# Reading a minibinder interface on a DUF1874 protein

A tyrosine sits on a loop of the target, just ahead of a strand that offers its backbone to a partner. The target is a DUF1874 domain-containing protein from Acidithiobacillaceae, and the binder is a 94-residue minibinder.

Target sequence: MTIYLFNTAILTDYGTWRLSGPVAVTAVQELLHEGFQSAIGHQTTADYLTEILQLPIPLARIDAHLQVGDRAIVYRLHERQREGHLLSLAELRSTPFSFALLERLI

Starting binder: GEIRRGVVTEILITAPEIKEEDEEDGTAILEITATITVKDLETGETLTATATLELRFDEDISEEEFEELTKELMNEISEMAEDLLGAEVEIVIN

This is the structural model for those sequences.
Amino acid sequence: MTIYLFNTAILTDYGTWRLSGPVAVTAVQELLHEGFQSAIGHQTTADYLTEILQLPIPLARIDAHLQVGDRAIVYRLHERQREGHLLSLAELRSTPFSFALLERLI
Amino acid sequence: GEIRRGVVTEILITAPEIKEEDEEDGTAILEITATITVKDLETGETLTATATLELRFDEDISEEEFEELTKELMNEISEMAEDLLGAEVEIVIN
């Protein structure tokens, strides 16, 4: 079973999916500590997540296909972003956020 | 009915299923069920609401067109779910 780190919730296949939150930063740290697959595609986001999670978050551009039982931690910004706009590290630090848990159940 | 206010803490989504086909019209219905869990702001009680979404589509579209339609639907549902999580909502109790 794999746990992923996403910056958006995307249903990767047909099935039953659960999205829940907020997930506390400490719970995220514990879930990711033993290993995870990054799907963070922008370096500024990866750098910021490394800062707040106190874990190395690698840059990775992948096509994730979650199997039944796989999970994802989803980094969520609480301000609507214009399409195509990439936030700077300074902008990320000033933007409210939360984490959510996405699970593939069937 | 009574109105309850709460925060959405969970969304359960069953992927689309073809529910029925209308041979007379050459169309079919794609059905999606979403169950939303809400924590009542005043009582802490857990409340649920279920919505069924239906999309009618033309059966004679190509396989490529159907895959694209399905991909767009899944993306929209994911965006709606992500927007809804953590939102304050009102639920009518009857």

All structures and binding changes here are computed, and no measurement has confirmed them.

The binder's first strand pairs with the target's Trp17, Leu19 and Gly21. Its helix lies alongside, reaching from the target's Tyr14 to Arg76. Each design makes one substitution in the parent sequence, the best binder up to that point, and is compared with it.

## The loop after the helix and the paired strand

What does L85H do? The binder's Leu85, in the loop after the helix, rests against the target's Leu19, Ser20 and Arg76, and its backbone hydrogen-bonds to Arg76.

Prediction: a loss. Histidine adds hydrogen bonds to the target's Arg76 and Gly21 backbone, but these apparently cannot replace leucine's nonpolar fit.

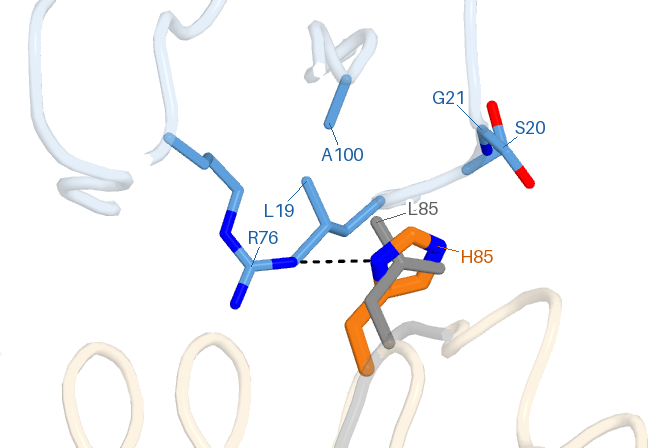
L85H beside the target's Leu19, Ser20, Gly21 and Arg76, with the old side chain gray, the new one orange and target residues blue. The close-ups each come from a single predicted structure, whose polar contacts are dashed; the text goes by what most predictions agree on, which may be fewer bonds.

Is there room for I11Y? The binder's Ile11, in the first strand, pairs backbone to backbone with the target's Leu19.

Prediction: binding is about unchanged. Tyrosine keeps the pairing, which needs no particular side chain, while contacts shift elsewhere.

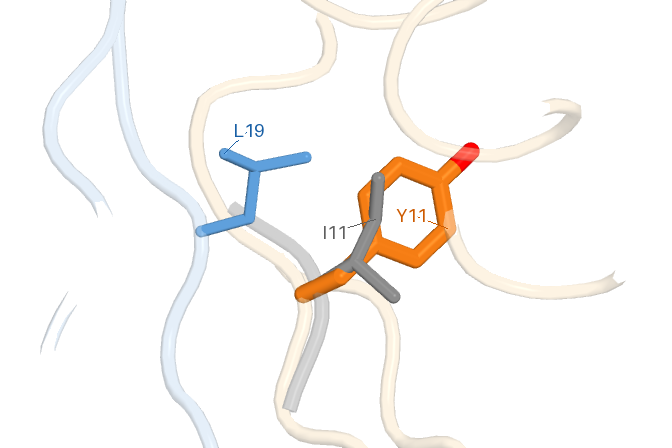
I11Y next to the target's Leu19.

How does L85E fare, placing an acid where the binder's leucine touches the target's Leu19, Ser20 and Arg76?

Prediction: this design brings a loss. Glutamate forms a salt bridge with Arg76, while the binder's Asp83 loses its own with the target's Arg80. As with histidine, a polar group seems a poor trade for leucine beside the target's Leu19.

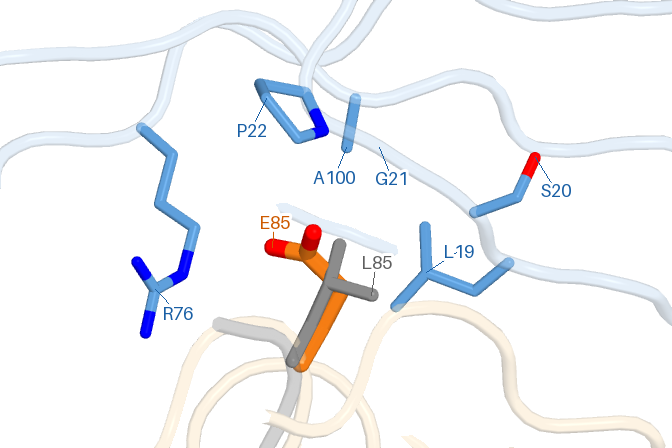
L85E with the target's Leu19, Ser20, Gly21 and Arg76.

## Outlying acids and the strand's side chains

Does E90D matter? The binder's Glu90, in its last strand, has no lasting contact with the target.

Prediction: no appreciable change. Aspartate keeps the charge and likewise stays clear of the target.

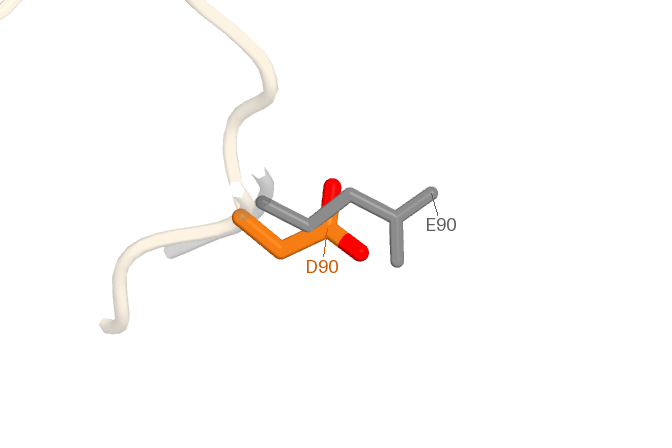
E90D, with no target residue near enough to draw.

What follows from E10Y? The binder's Glu10, in the first strand, lies against the target's Arg18 and Ser20.

Prediction: a large loss. Tyrosine touches the same residues, so the contacts do not explain it. Possibly the negative charge complements Arg18, or the ring is too bulky.

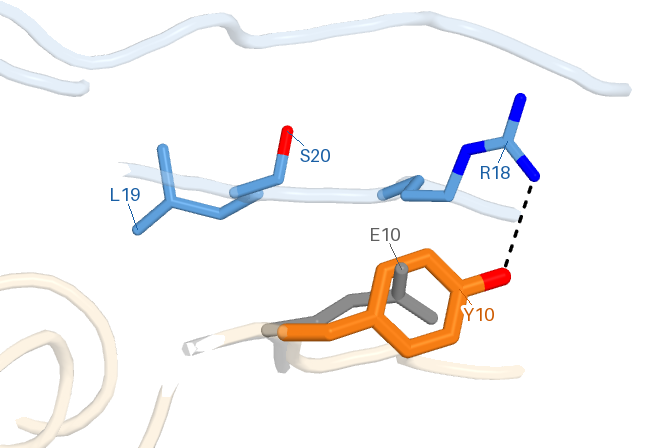
E10Y across from the target's Arg18, Leu19 and Ser20.

What about D83E, which lengthens a binder helix residue that forms a salt bridge with the target's Arg80?

Prediction: binding holds level. Glutamate makes no steady target contact, suggesting that this bridge contributes little.

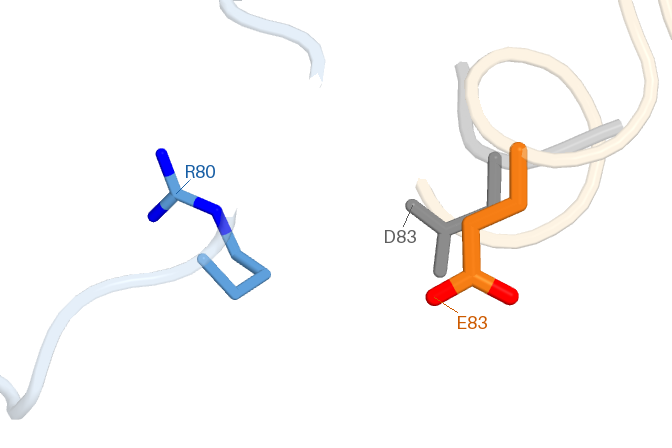
D83E near the target's Arg80.

How does I11E affect the binder's strand, where isoleucine pairs with the backbone of the target's Leu19?

Prediction: the loss is large, and the binder can no longer be placed with confidence. Since tyrosine is tolerated, charge is the likely problem: the acid would sit near the target's hydrophobic Leu11, Trp17 and Leu19, where shedding its water is costly.

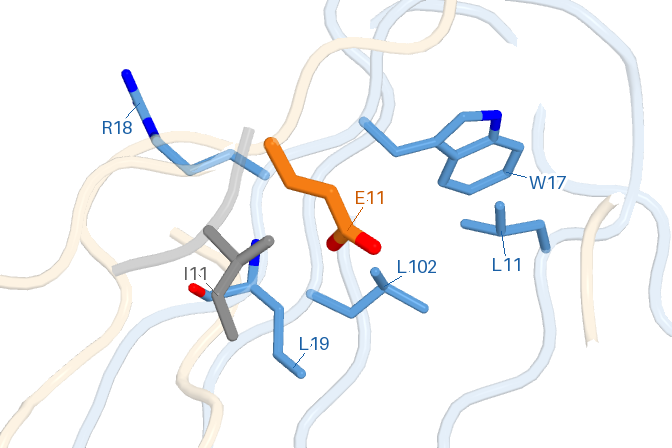
I11E overlaid on the parent's pose, among the target's Leu11, Trp17, Leu19 and Leu102.

What happens with L12V? The binder's Leu12 leans from the first strand onto the target's Thr16 and Arg18.

Prediction: neither gain nor loss. Valine lets go of Thr16 but still meets Arg18, and its branched shape generally suits strands.

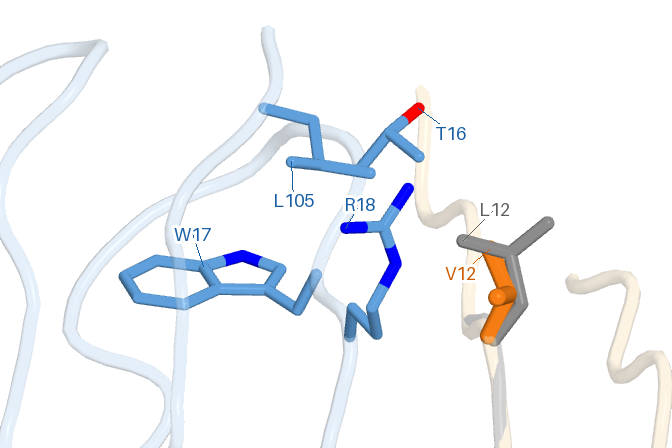
L12V facing the target's Thr16, Trp17 and Arg18.

And I11S, which puts a small polar side chain on the binder residue paired with the target's Leu19?

Prediction: much the same as the parent. The backbone pairing survives. With both serine and tyrosine accepted, size appears to matter less here than avoiding a negative charge.

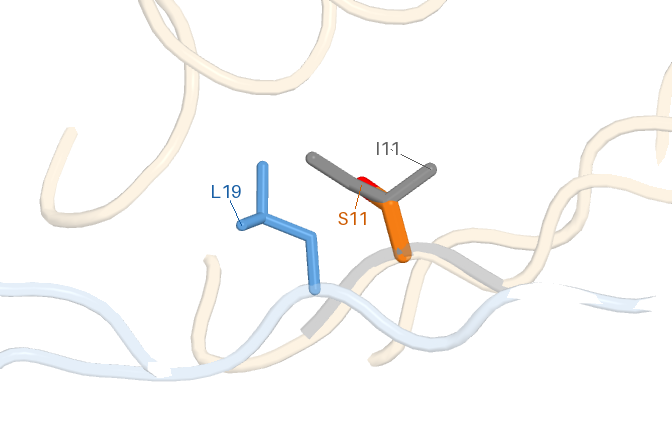
I11S beside the target's Leu19.

Does T9L alter binding? The binder's Thr9, in the first strand, shares a backbone hydrogen bond with the target's Gly21.

Prediction: essentially no change. Leucine keeps that bond and adds no contact of its own.

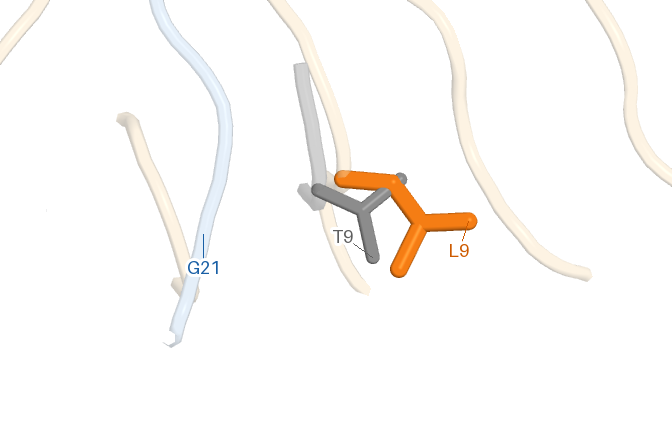
T9L opposite the target's Gly21.

## The helix and its neighbours

What comes of L85A, shortening the binder's loop leucine that lies on the target's Leu19, Ser20 and Arg76?

Prediction: a large loss, with no reliable model of the bound pose. Alanine is nonpolar but presumably too short to cover this patch. Together with histidine and glutamate, it suggests a need for both bulk and hydrophobicity.

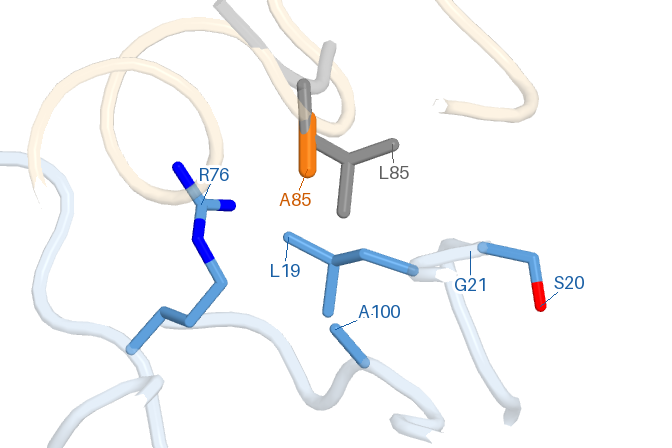
L85A with the target's Leu19, Ser20, Gly21 and Arg76.

What does E82D do to the helix? The binder's Glu82 hydrogen-bonds to the target's Thr8 and Ala9 backbone, touches Ala9, and bonds through its own backbone to Arg76.

Prediction: a gain, and this design becomes the parent sequence. Aspartate gives up the hydrogen bonds to Thr8 and Ala9, keeps the other contacts and forms a salt bridge with Arg76. The shorter acid probably meets the arginine more easily, and unlike L85E it leaves the binder's Leu85 in place.

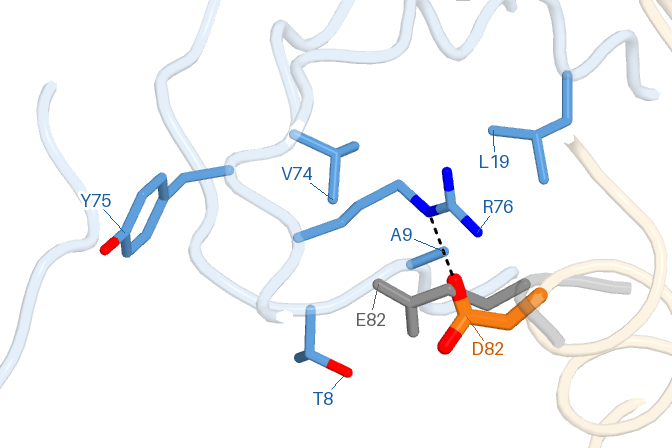
E82D near the target's Thr8, Ala9 and Arg76.

How does L12A fare? In this parent, the binder's Leu12 only grazes the target's Thr16, Trp17, Arg18 and Leu105.

Prediction: a loss results. Alanine just brushes Trp17 and Arg18. Such light contacts explain little, but valine's earlier tolerance suggests that some bulk helps, perhaps by supporting the strand, which alanine does poorly.

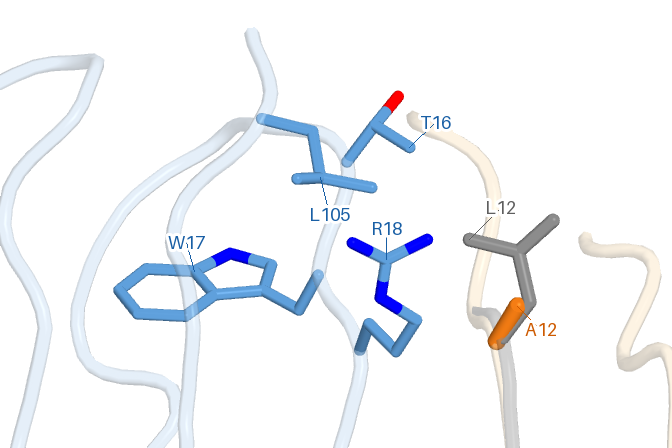
L12A facing the target's Thr16, Trp17, Arg18 and Leu105.

What is the effect of A81F? The binder's Ala81, on the helix, only just reaches the target's Leu19.

Prediction: the design shows a loss. Phenylalanine packs against the target's Leu11 and Leu19, but the binder's Asp82 parts from the target's Ala9, and Leu85 from Gly21. The ring may wedge the end of the helix away.

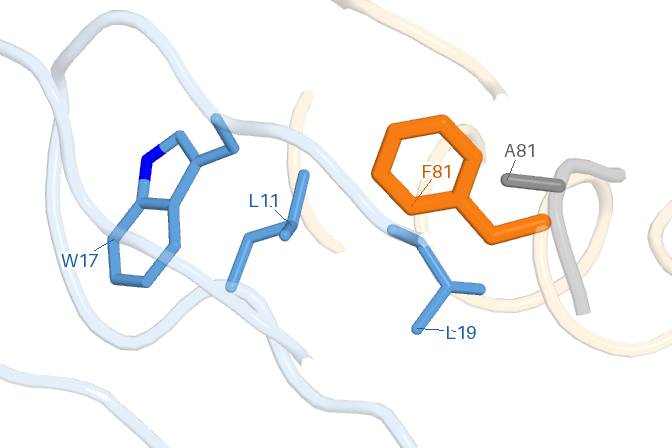
A81F beside the target's Leu11, Trp17 and Leu19.

Where does S78A lead? The binder's Ser78, on the helix, hydrogen-bonds to the backbone of the target's Ala9 and touches its Leu11.

Prediction: to a gain, making this the new parent sequence. Alanine drops the hydrogen bond and stays against Leu11. The binder's Met74 now reaches the target's Asp13 and Tyr14, and its Leu12 settles on Thr16. A small, nonpolar, helix-favouring residue probably seats the helix better.

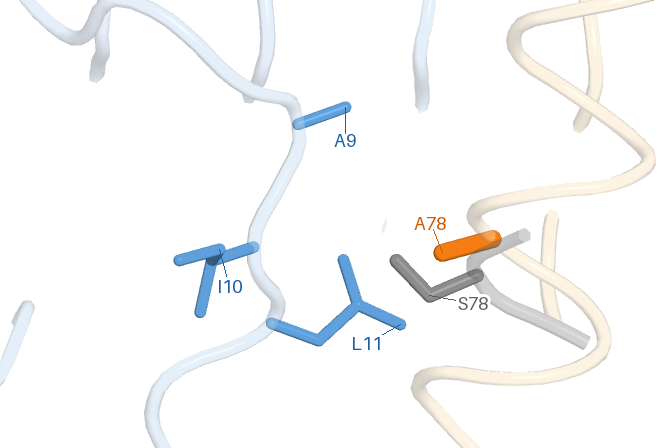
S78A against the target's Ala9, Ile10 and Leu11.

## The approach to the target's Tyr14

What changes with A15K? The binder's Ala15, in the loop after the first strand, touches the target's Tyr14 and Gly15 and hydrogen-bonds through its backbone to Gly15 and Thr16.

Prediction: binding stays about the same. Lysine preserves these contacts, and its charged tip can probably remain in water.

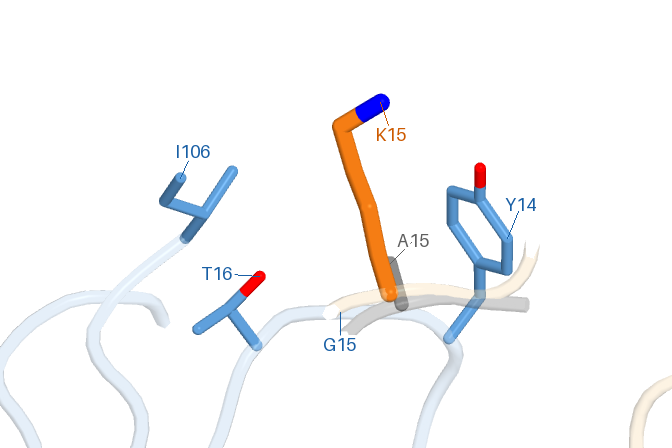
A15K by the target's Tyr14, Gly15 and Thr16.

How does I13A compare? The binder's strand residue Ile13 touches the target's Leu11 and pairs with the backbone of Trp17.

Prediction: no clear gain or loss. Alanine loses the contact with Leu11 but keeps the pairing, which seems to be this position's main contribution.

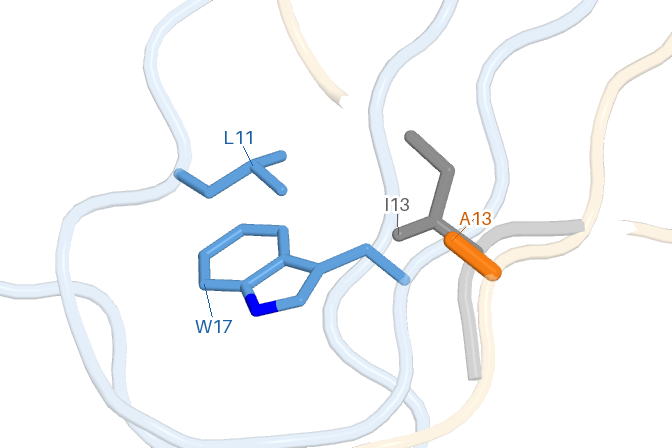
I13A near the target's Leu11 and Trp17.

## The whole interface

The best design carries E82D+S78A, a large predicted gain over the start, and its interface is modelled with confidence.

Final binder: GEIRRGVVTEILITAPEIKEEDEEDGTAILEITATITVKDLETGETLTATATLELRFDEDISEEEFEELTKELMNEIAEMADDLLGAEVEIVIN

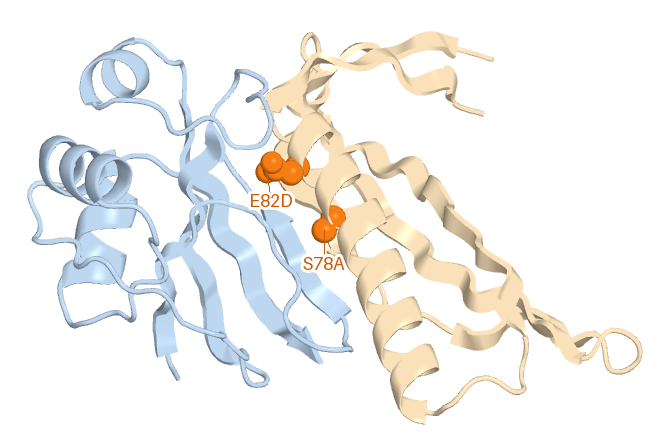
The final complex, with the target pale blue, the binder pale orange and the side chains changed from the start as orange spheres.

The predictions favour a binder strand whose positions 9, 11 and 13 pair with the target's Gly21, Leu19 and Trp17. These tolerate varied side chains, though an acid at 11 should be avoided. Between them, glutamate is strongly preferred to tyrosine at 10, and leucine or valine to alanine at 12.

The binder's Ala15, Pro16, Thr70 and Met74 gather around the target's Tyr14, while Met74, Asn75 and Ala78 cover its Leu11. Along the helix, the predictions favour alanine over serine at 78, alanine over phenylalanine at 81, and aspartate at 82 to meet the target's Arg76. Just beyond, they favour leucine at 85 against the target's Leu19. Shrinking that leucine or trading it for a polar residue is predicted to weaken binding, even when a new hydrogen bond or salt bridge appears.